# Nanobody variants against heme-degrading monooxygenase HmoA

Target, HmoA from Longispora fulva: MDEFVRLFRDEFAPAIQKTAGFAQSFLTRDGDSFIAMTVFASKEDIEADEAKFKSRIGQAVDLLTGPPQSSIREVVVHLG

Starting nanobody, numbered sequentially along the chain: QVQLQESGGGLVQAGGSLRLSCAASGITLGSYNAAWYRQTPGKQRERIAIIYSIGFTYYVDSVKGRFTISRDDAKNTMYLQMNSLIPEDTAVYYCNLREVSYDNPPHFWGRGTQVTVSS

In silico complex, binder last:
């Protein structure tokens, strides 16, 4: 729980921020259930990050109950 | 074939120190998440320290500040430096490796080494 937040903040997030097309990222929680959302400039940028994404999930394998559910979605309305 | 060899366990007085070693063969240790677990009779194995392939370390509260996990990639060996030992640290200690993989890879375990801390 606290371990995953520290791993994400200290190891994953700096690397994600340096990825081509990076715009923003959120790690959210409801108890022990986490949802991470990372926004990139294009779908091609997401696809180019896929190997690194899988490596990050592989690092965290002991903290997950199984492979995470993931999807690619277009941002159609952004406020803020 | 992956093999893990623990060493460094034994009997030690409270307040003392031990260094556990886990020598790995059949794999490159630095490509794995490497951890130490311990187990007392009648209880489940507890992970007490981990060093991730990327170098991030994490400890359970009961050992934080007293135990240090490290690895030497040139020797393909993981270590646990155990300082300020207390009788509650008495357990069988196991080294554990897990491949960094999306596909829920198996754990590899050593046979364990006994640590006994007397008062």
């Amino acid at each position: 729980m606290d371990e995953f937040v520290r791993l994400f903040r200290d190891e994953f997030a700096p690397a994600i921020q340096k990825t081509a097309g990076f715009a923003q990222s959120f790690l959210t929680r409801d108890g022990d259930s986490f949802i991470a959302m990372t926004v990139f400039a294009s779908k091609e940028d997401i696809e180019a990050d896929e190997a690194k994404f899988k490596s990050r999930i592989g690092q965290a394998v002991d903290l997950l109950t199984g492979p995470p559910q993931s999807s690619i979605r277009e941002v159609v309305v952004h406020l803020g | 074939q992956v093999q893990l060899q623990e060493s460094g366990g034994g009997l030690v007085q409270a307040g003392g120190s031990l260094r556990l070693s886990c020598a790995a063969s059949g794999i490159t240790l630095g490509s794995y998440n490497a951890a130490w677990y311990r187990q007392t009779p009648g209880k489940q194995r507890e992970r007490i320290a981990i060093i991730y392939s990327i170098g991030f370390t994490y400890y359970v509260d009961s050992v934080k500040g007293r135990f240090t996990i490290s690895r030497d990639d040139a020797k393909n060996t993981m270590y646990l430096q155990m300082n300020s030992l207390i009788p509650e640290d008495t357990a069988v200690y196991y080294c554990n490796l897990r491949e960094v993989s999306y596909d829920n890879p198996p754990h590899f375990w050593g046979r364990g080494t006994q640590v006994t801390v007397s008062s």

Every structure and effect described here comes from computational prediction rather than measurement.

## Y to F at position 52, F to L at 56, S to D at 101, H to R at 107

After these replacements, does the binder bind more or less avidly than the starting design?

Prediction: Far less avidly, it seems. In the starting binder's CDR2, Y52 hydrogen-bonds to target E3 and rests against L7 and Q59, while F56 lies across target R6, L7 and E11. Losing the hydroxyl at 52 and the ring at 56 may weaken this patch. The binder's S101 and H107, in CDR3, only graze the target. The variant has no reliable placement, so its contacts are unknown.

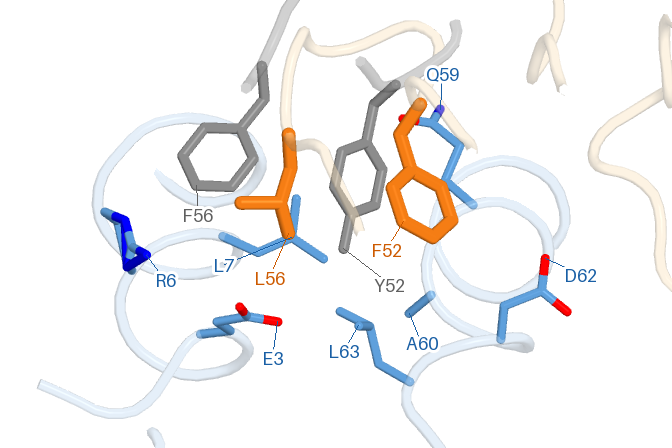
Y to F at position 52 and F to L at 56 near target E3, R6, L7 and Q59, with old side chains gray, new ones orange and target residues blue. Throughout, dashed lines are the polar contacts of just the one model drawn; the text goes by what most predictions agree on, which may be fewer bonds.

## F to R at position 56, V to N at 100

Does this pair leave binding better or worse than in the best design so far?

Prediction: Much worse. No dependable complex emerges. Arginine at binder position 56 would bring positive charge beside target R6, and asparagine would replace the nonpolar V100 that nestles against target G58 and Q59. Either could be costly.

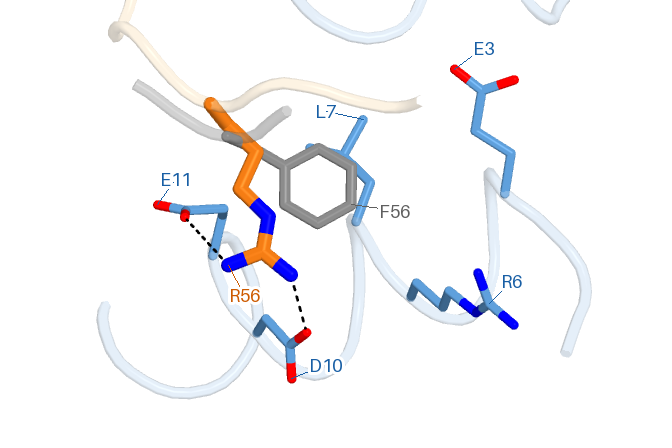
F to R at position 56, near target R6, L7 and E11.

## R to N at position 98, S to M at 101

Is it correct to say that this variant outperforms the best design so far?

Prediction: No, it underperforms by a wide margin. The binder's R98, in CDR3, forms a salt bridge with target D62 and leans on V61. Short, neutral asparagine cannot supply that charge, a plausible cause, though methionine arrives too and the variant's position is uncertain.

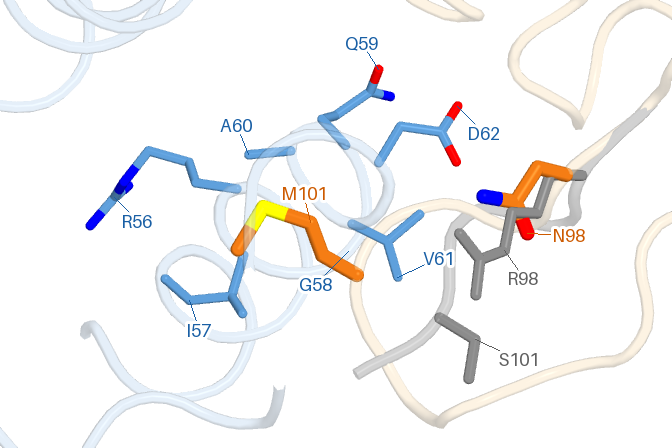
R to N at position 98 and S to M at 101, overlaid on the earlier pose near target G58, V61 and D62.

## N to D at position 33, Y to K at 58, R to L at 98, V to L at 100

Would these replacements be considered affinity-maturing?

Prediction: No, they erode affinity sharply. The binder's N33, in CDR1, hydrogen-bonds to the backbone of target Q59, and its Y58 rests against target E3. Both change character, while position 98 loses its charge and 100 grows bulkier. Without a credible pose, these effects cannot be separated.

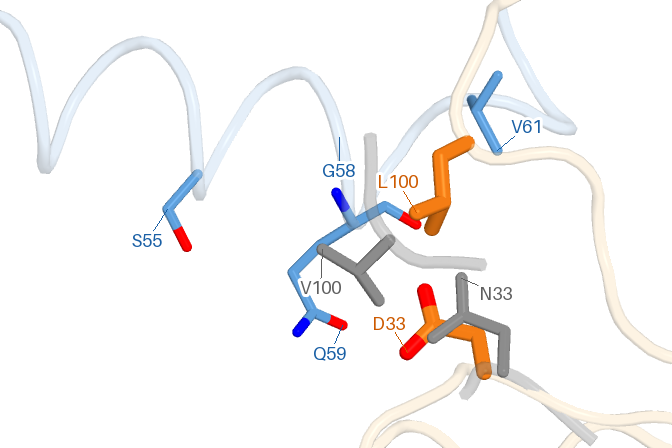
N to D at position 33 and V to L at 100, overlaid on the earlier pose near target G58 and Q59.

## S to I at position 53, V to P at 100

With this pair, does the binder bind more or less avidly than the best design so far?

Prediction: Less avidly, it seems. The binder's S53 only brushes target Q59, and isoleucine may crowd that spot. Proline could bend CDR3 where V100 meets target G58 and Q59. The modelled placement is too uncertain to check either idea.

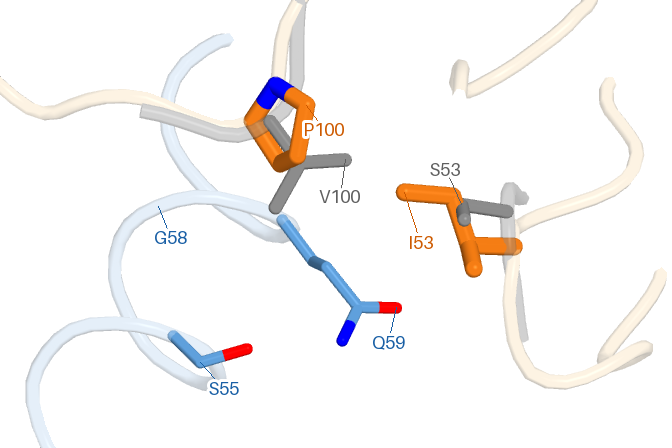
S to I at position 53 and V to P at 100, near target G58 and Q59.

## T to I at position 57, P to R at 106

Is binding better or worse than in the best design so far?

Prediction: Better. Neither position touches the target consistently, before or after. Elsewhere, binder S53 gains a hydrogen bond to target Q59, and binder R98 gains hydrogen bonds to the backbone of target G58 and Q59. The pair may help indirectly by adjusting the loops. Both replacements are carried forward.

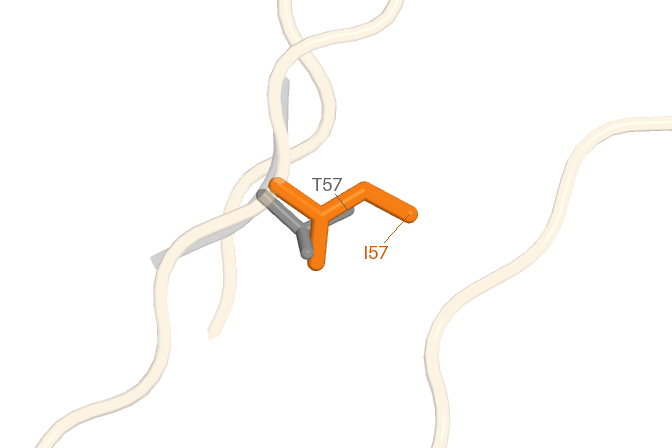
T to I at position 57, with no target residue near enough to draw.

## R to V at position 98, V to S at 100

Does this variant outperform the best design so far?

Prediction: No, it falls far short. Binder V98 still touches target D62 but loses arginine's salt bridge, backbone hydrogen bonds and contact with V61. Binder S100 hydrogen-bonds to target Q59 but gives up G58, and binder P105 now meets target V61. The gains apparently cannot offset the losses.

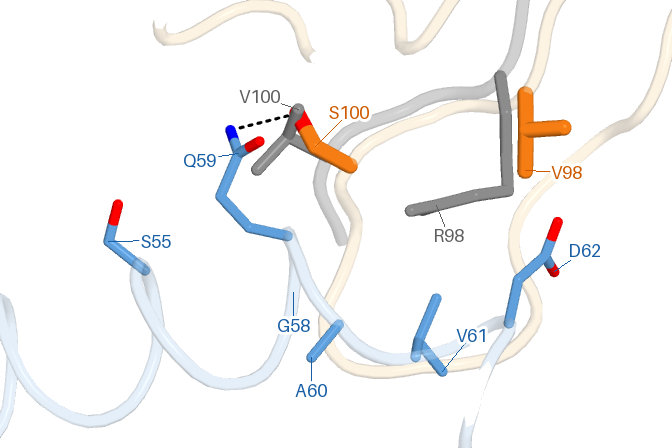
R to V at position 98 and V to S at 100, near target G58, Q59, V61 and D62.

## Y to L at position 52, F to I at 56, V to L at 100, Y to E at 102

Do these replacements mature affinity?

Prediction: No, affinity drops steeply. The binder loses the rings that cover target L7, and its Y102, which lies against target I57 and P68, becomes a charged residue poorly suited to such nonpolar partners. No trustworthy pose shows which loss matters most.

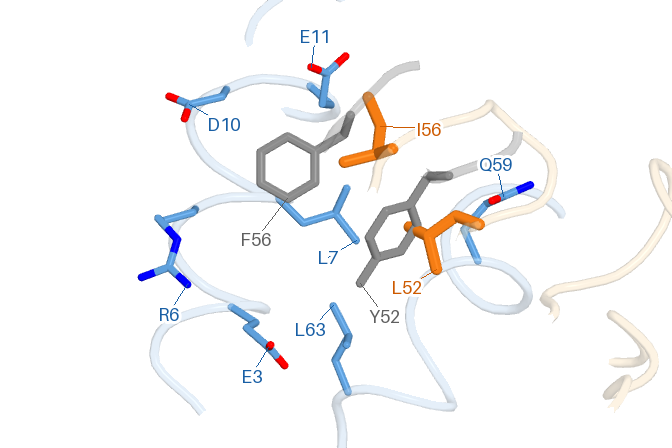
Y to L at position 52 and F to I at 56, near target E3, R6, L7 and E11.

## I to L at position 54, S to A at 101

Does the binder now bind more or less avidly than the best design so far?

Prediction: Less avidly, it seems. Binder L54 keeps isoleucine's contact with target Q59 but trades E11 for F12. Binder A101, like serine, only skims target G58 and V61. Isoleucine's branching may fit better, although this pair does not isolate it.

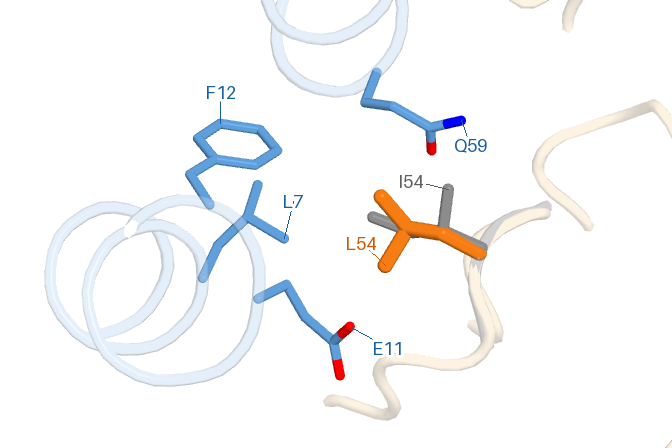
I to L at position 54, near target E11, F12 and Q59.

## Y to D at position 52, F to Y at 56, Y to G at 58, H to Y at 107

Do these replacements leave binding better or worse than in the best design so far?

Prediction: Far worse. The variant finds no convincing placement. Aspartate at binder position 52 could repel target E3, and glycine at 58 removes the ring lying against target E3 and R6. What the new tyrosines contribute is unclear.

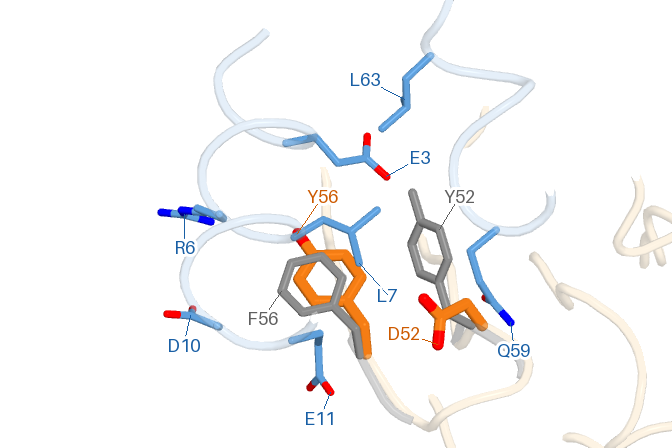
Y to D at position 52 and F to Y at 56, overlaid on the earlier pose near target E3, R6 and L7.

## Y to W at position 52, F to Y at 56, R to L at 98, Y to E at 102

Is it fair to say that this variant outperforms the best design so far?

Prediction: No, it underperforms badly. Binder positions 52 and 56 stay aromatic, but tryptophan lacks the hydroxyl that bonds to target E3. CDR3 also loses its charge partner for target D62 and its ring against target I57 and P68. The pose is unresolved, leaving the cause open.

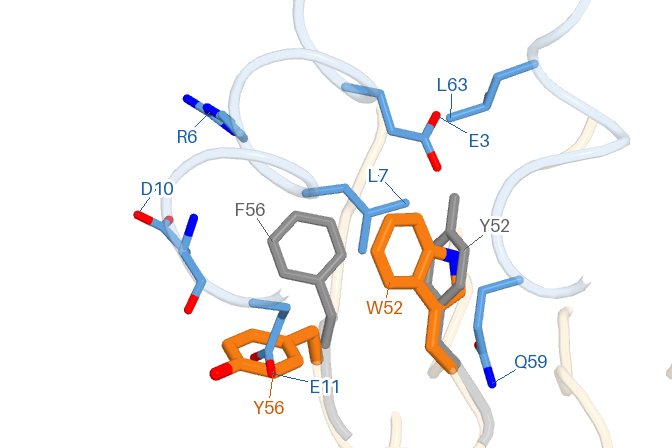
Y to W at position 52 and F to Y at 56, overlaid on the earlier pose near target E3, L7 and E11.

## S to I at position 53, I to Q at 54, V to T at 100, H to N at 107

Would this combination count as affinity-maturing?

Prediction: No, it erodes affinity heavily. Binder S53, I54 and V100 all meet target Q59. Removing the serine's hydrogen bond and making the other two polar may spoil that fit, while binder H107 has only a glancing contact with target D62 to lose. No reliable pose tests this reading.

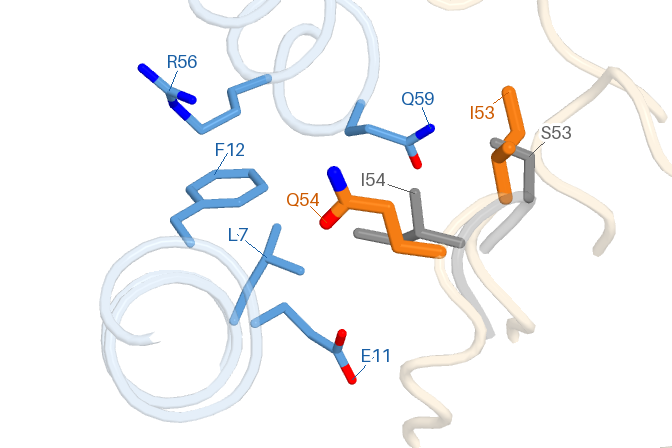
S to I at position 53 and I to Q at 54, overlaid on the earlier pose near target E11 and Q59.

## Y to N at position 58, S to M at 101

After this pair, is binding more or less avid than in the best design so far?

Prediction: Less avid, it seems. Binder N58 hydrogen-bonds to target E3 and R6 but loses tyrosine's packing against R6. Binder M101 remains marginal to target G58 and V61. A broad ring may be worth more here than exposed hydrogen bonds, which compete with water.

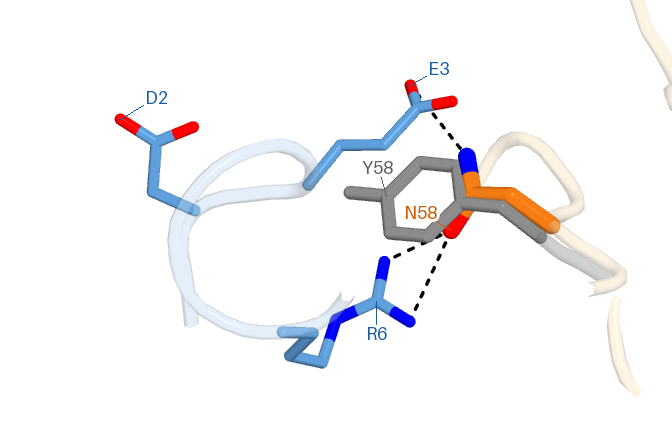
Y to N at position 58, near target E3 and R6.

## L to S at position 29, A to M at 34, Y to F at 58, E to T at 99

Does this set leave binding better or worse than in the best design so far?

Prediction: Better. Binder F58 keeps the ring against target E3 and R6, suggesting the hydroxyl is dispensable. Binder positions 29 and 34 make no lasting target contact, and T99 drops glutamate's faint touch on target G58. Meanwhile binder P105 settles against target V61, and binder H107 hydrogen-bonds to target D62. No replacement can be credited alone, and all four are carried forward.

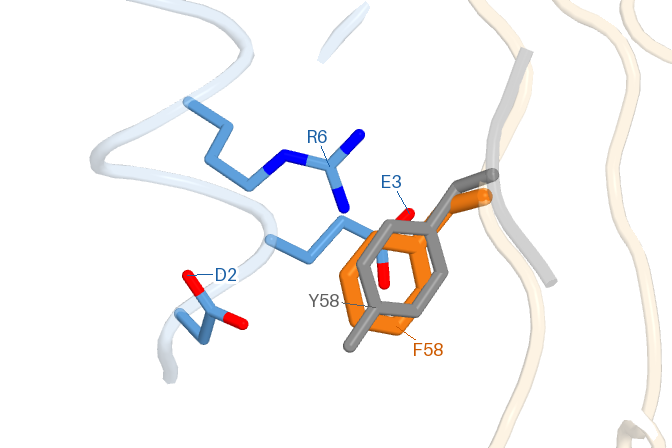
Y to F at position 58, near target E3 and R6.

## Y to D at position 52, S to T at 53

Does this variant outperform the best design so far?

Prediction: No, it trails far behind. Aspartate would put negative charge where binder Y52 bonds to target E3, and threonine's extra methyl could disturb binder S53's bond to target Q59. Both remain inferences, since the variant has no dependable pose.

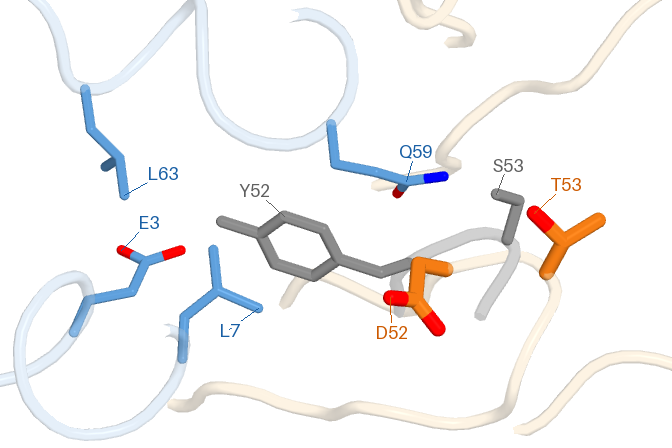
Y to D at position 52 and S to T at 53, overlaid on the earlier pose near target E3, L7 and Q59.

## S to N at position 53, F to T at 58

Is this an affinity-maturing pair?

Prediction: No, affinity falls greatly. Binder N53 loses serine's hydrogen bond and just grazes target Q59. Binder T58 still touches target E3 but swaps ring packing on R6 for a hydrogen bond. Binder Y102 gains contact with target F53, and binder K64 no longer sits close to the like-charged target R6, yet these changes apparently do not compensate.

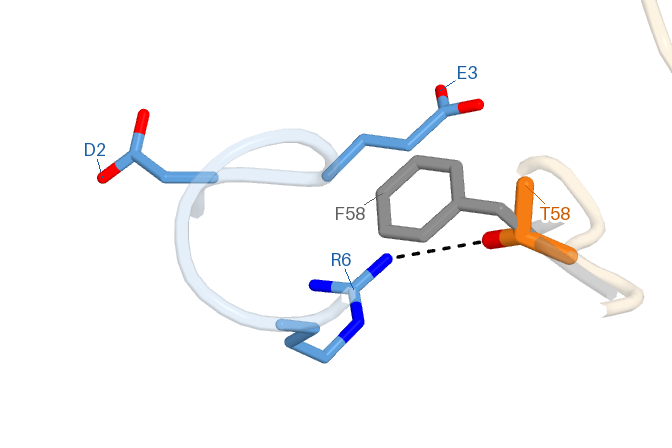
F to T at position 58, near target E3 and R6.

## The best design and what HmoA wants

The best design overall carries L to S at position 29, A to M at 34, T to I at 57, Y to F at 58, E to T at 99 and P to R at 106. It is predicted to bind far better than the start, with moderate confidence in the modelled interface.

Final sequence: QVQLQESGGGLVQAGGSLRLSCAASGITSGSYNMAWYRQTPGKQRERIAIIYSIGFIFYVDSVKGRFTISRDDAKNTMYLQMNSLIPEDTAVYYCNLRTVSYDNPRHFWGRGTQVTVSS

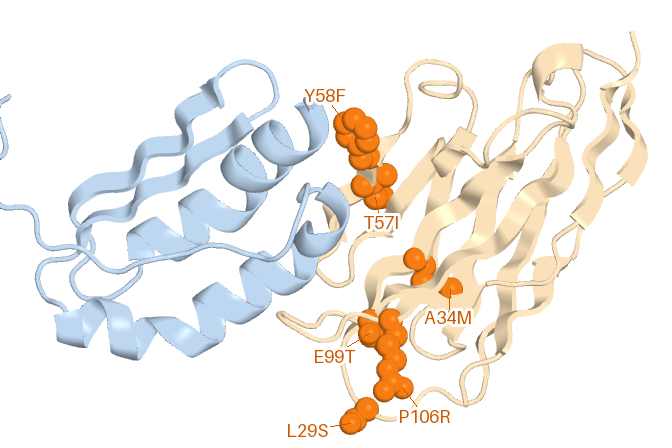
The final complex, with the target pale blue, the binder pale orange and side chains that differ from the start as orange spheres.

Along the target helix bearing E3, R6, L7 and E11, the predictions favor aromatic binder residues: Y52 with its hydroxyl, F56 and a ring at 58. The binder's framework R47 adds a salt bridge to target E3.

Around target G58 to D62, they favor long, positive R98, small polar S53 and branched, nonpolar I54 and V100 on the binder. Binder N33 and H107 add hydrogen bonds there, P105 covers target V61, and Y102 lies against target K54, I57 and P68.

Because replacements always come in groups, these preferences are inferred. The predictions favor preserving this core while varying positions outside direct contact. They disfavor removing the rings, neutralizing R98, enlarging S53 or placing acidic side chains at binder positions 52 and 102.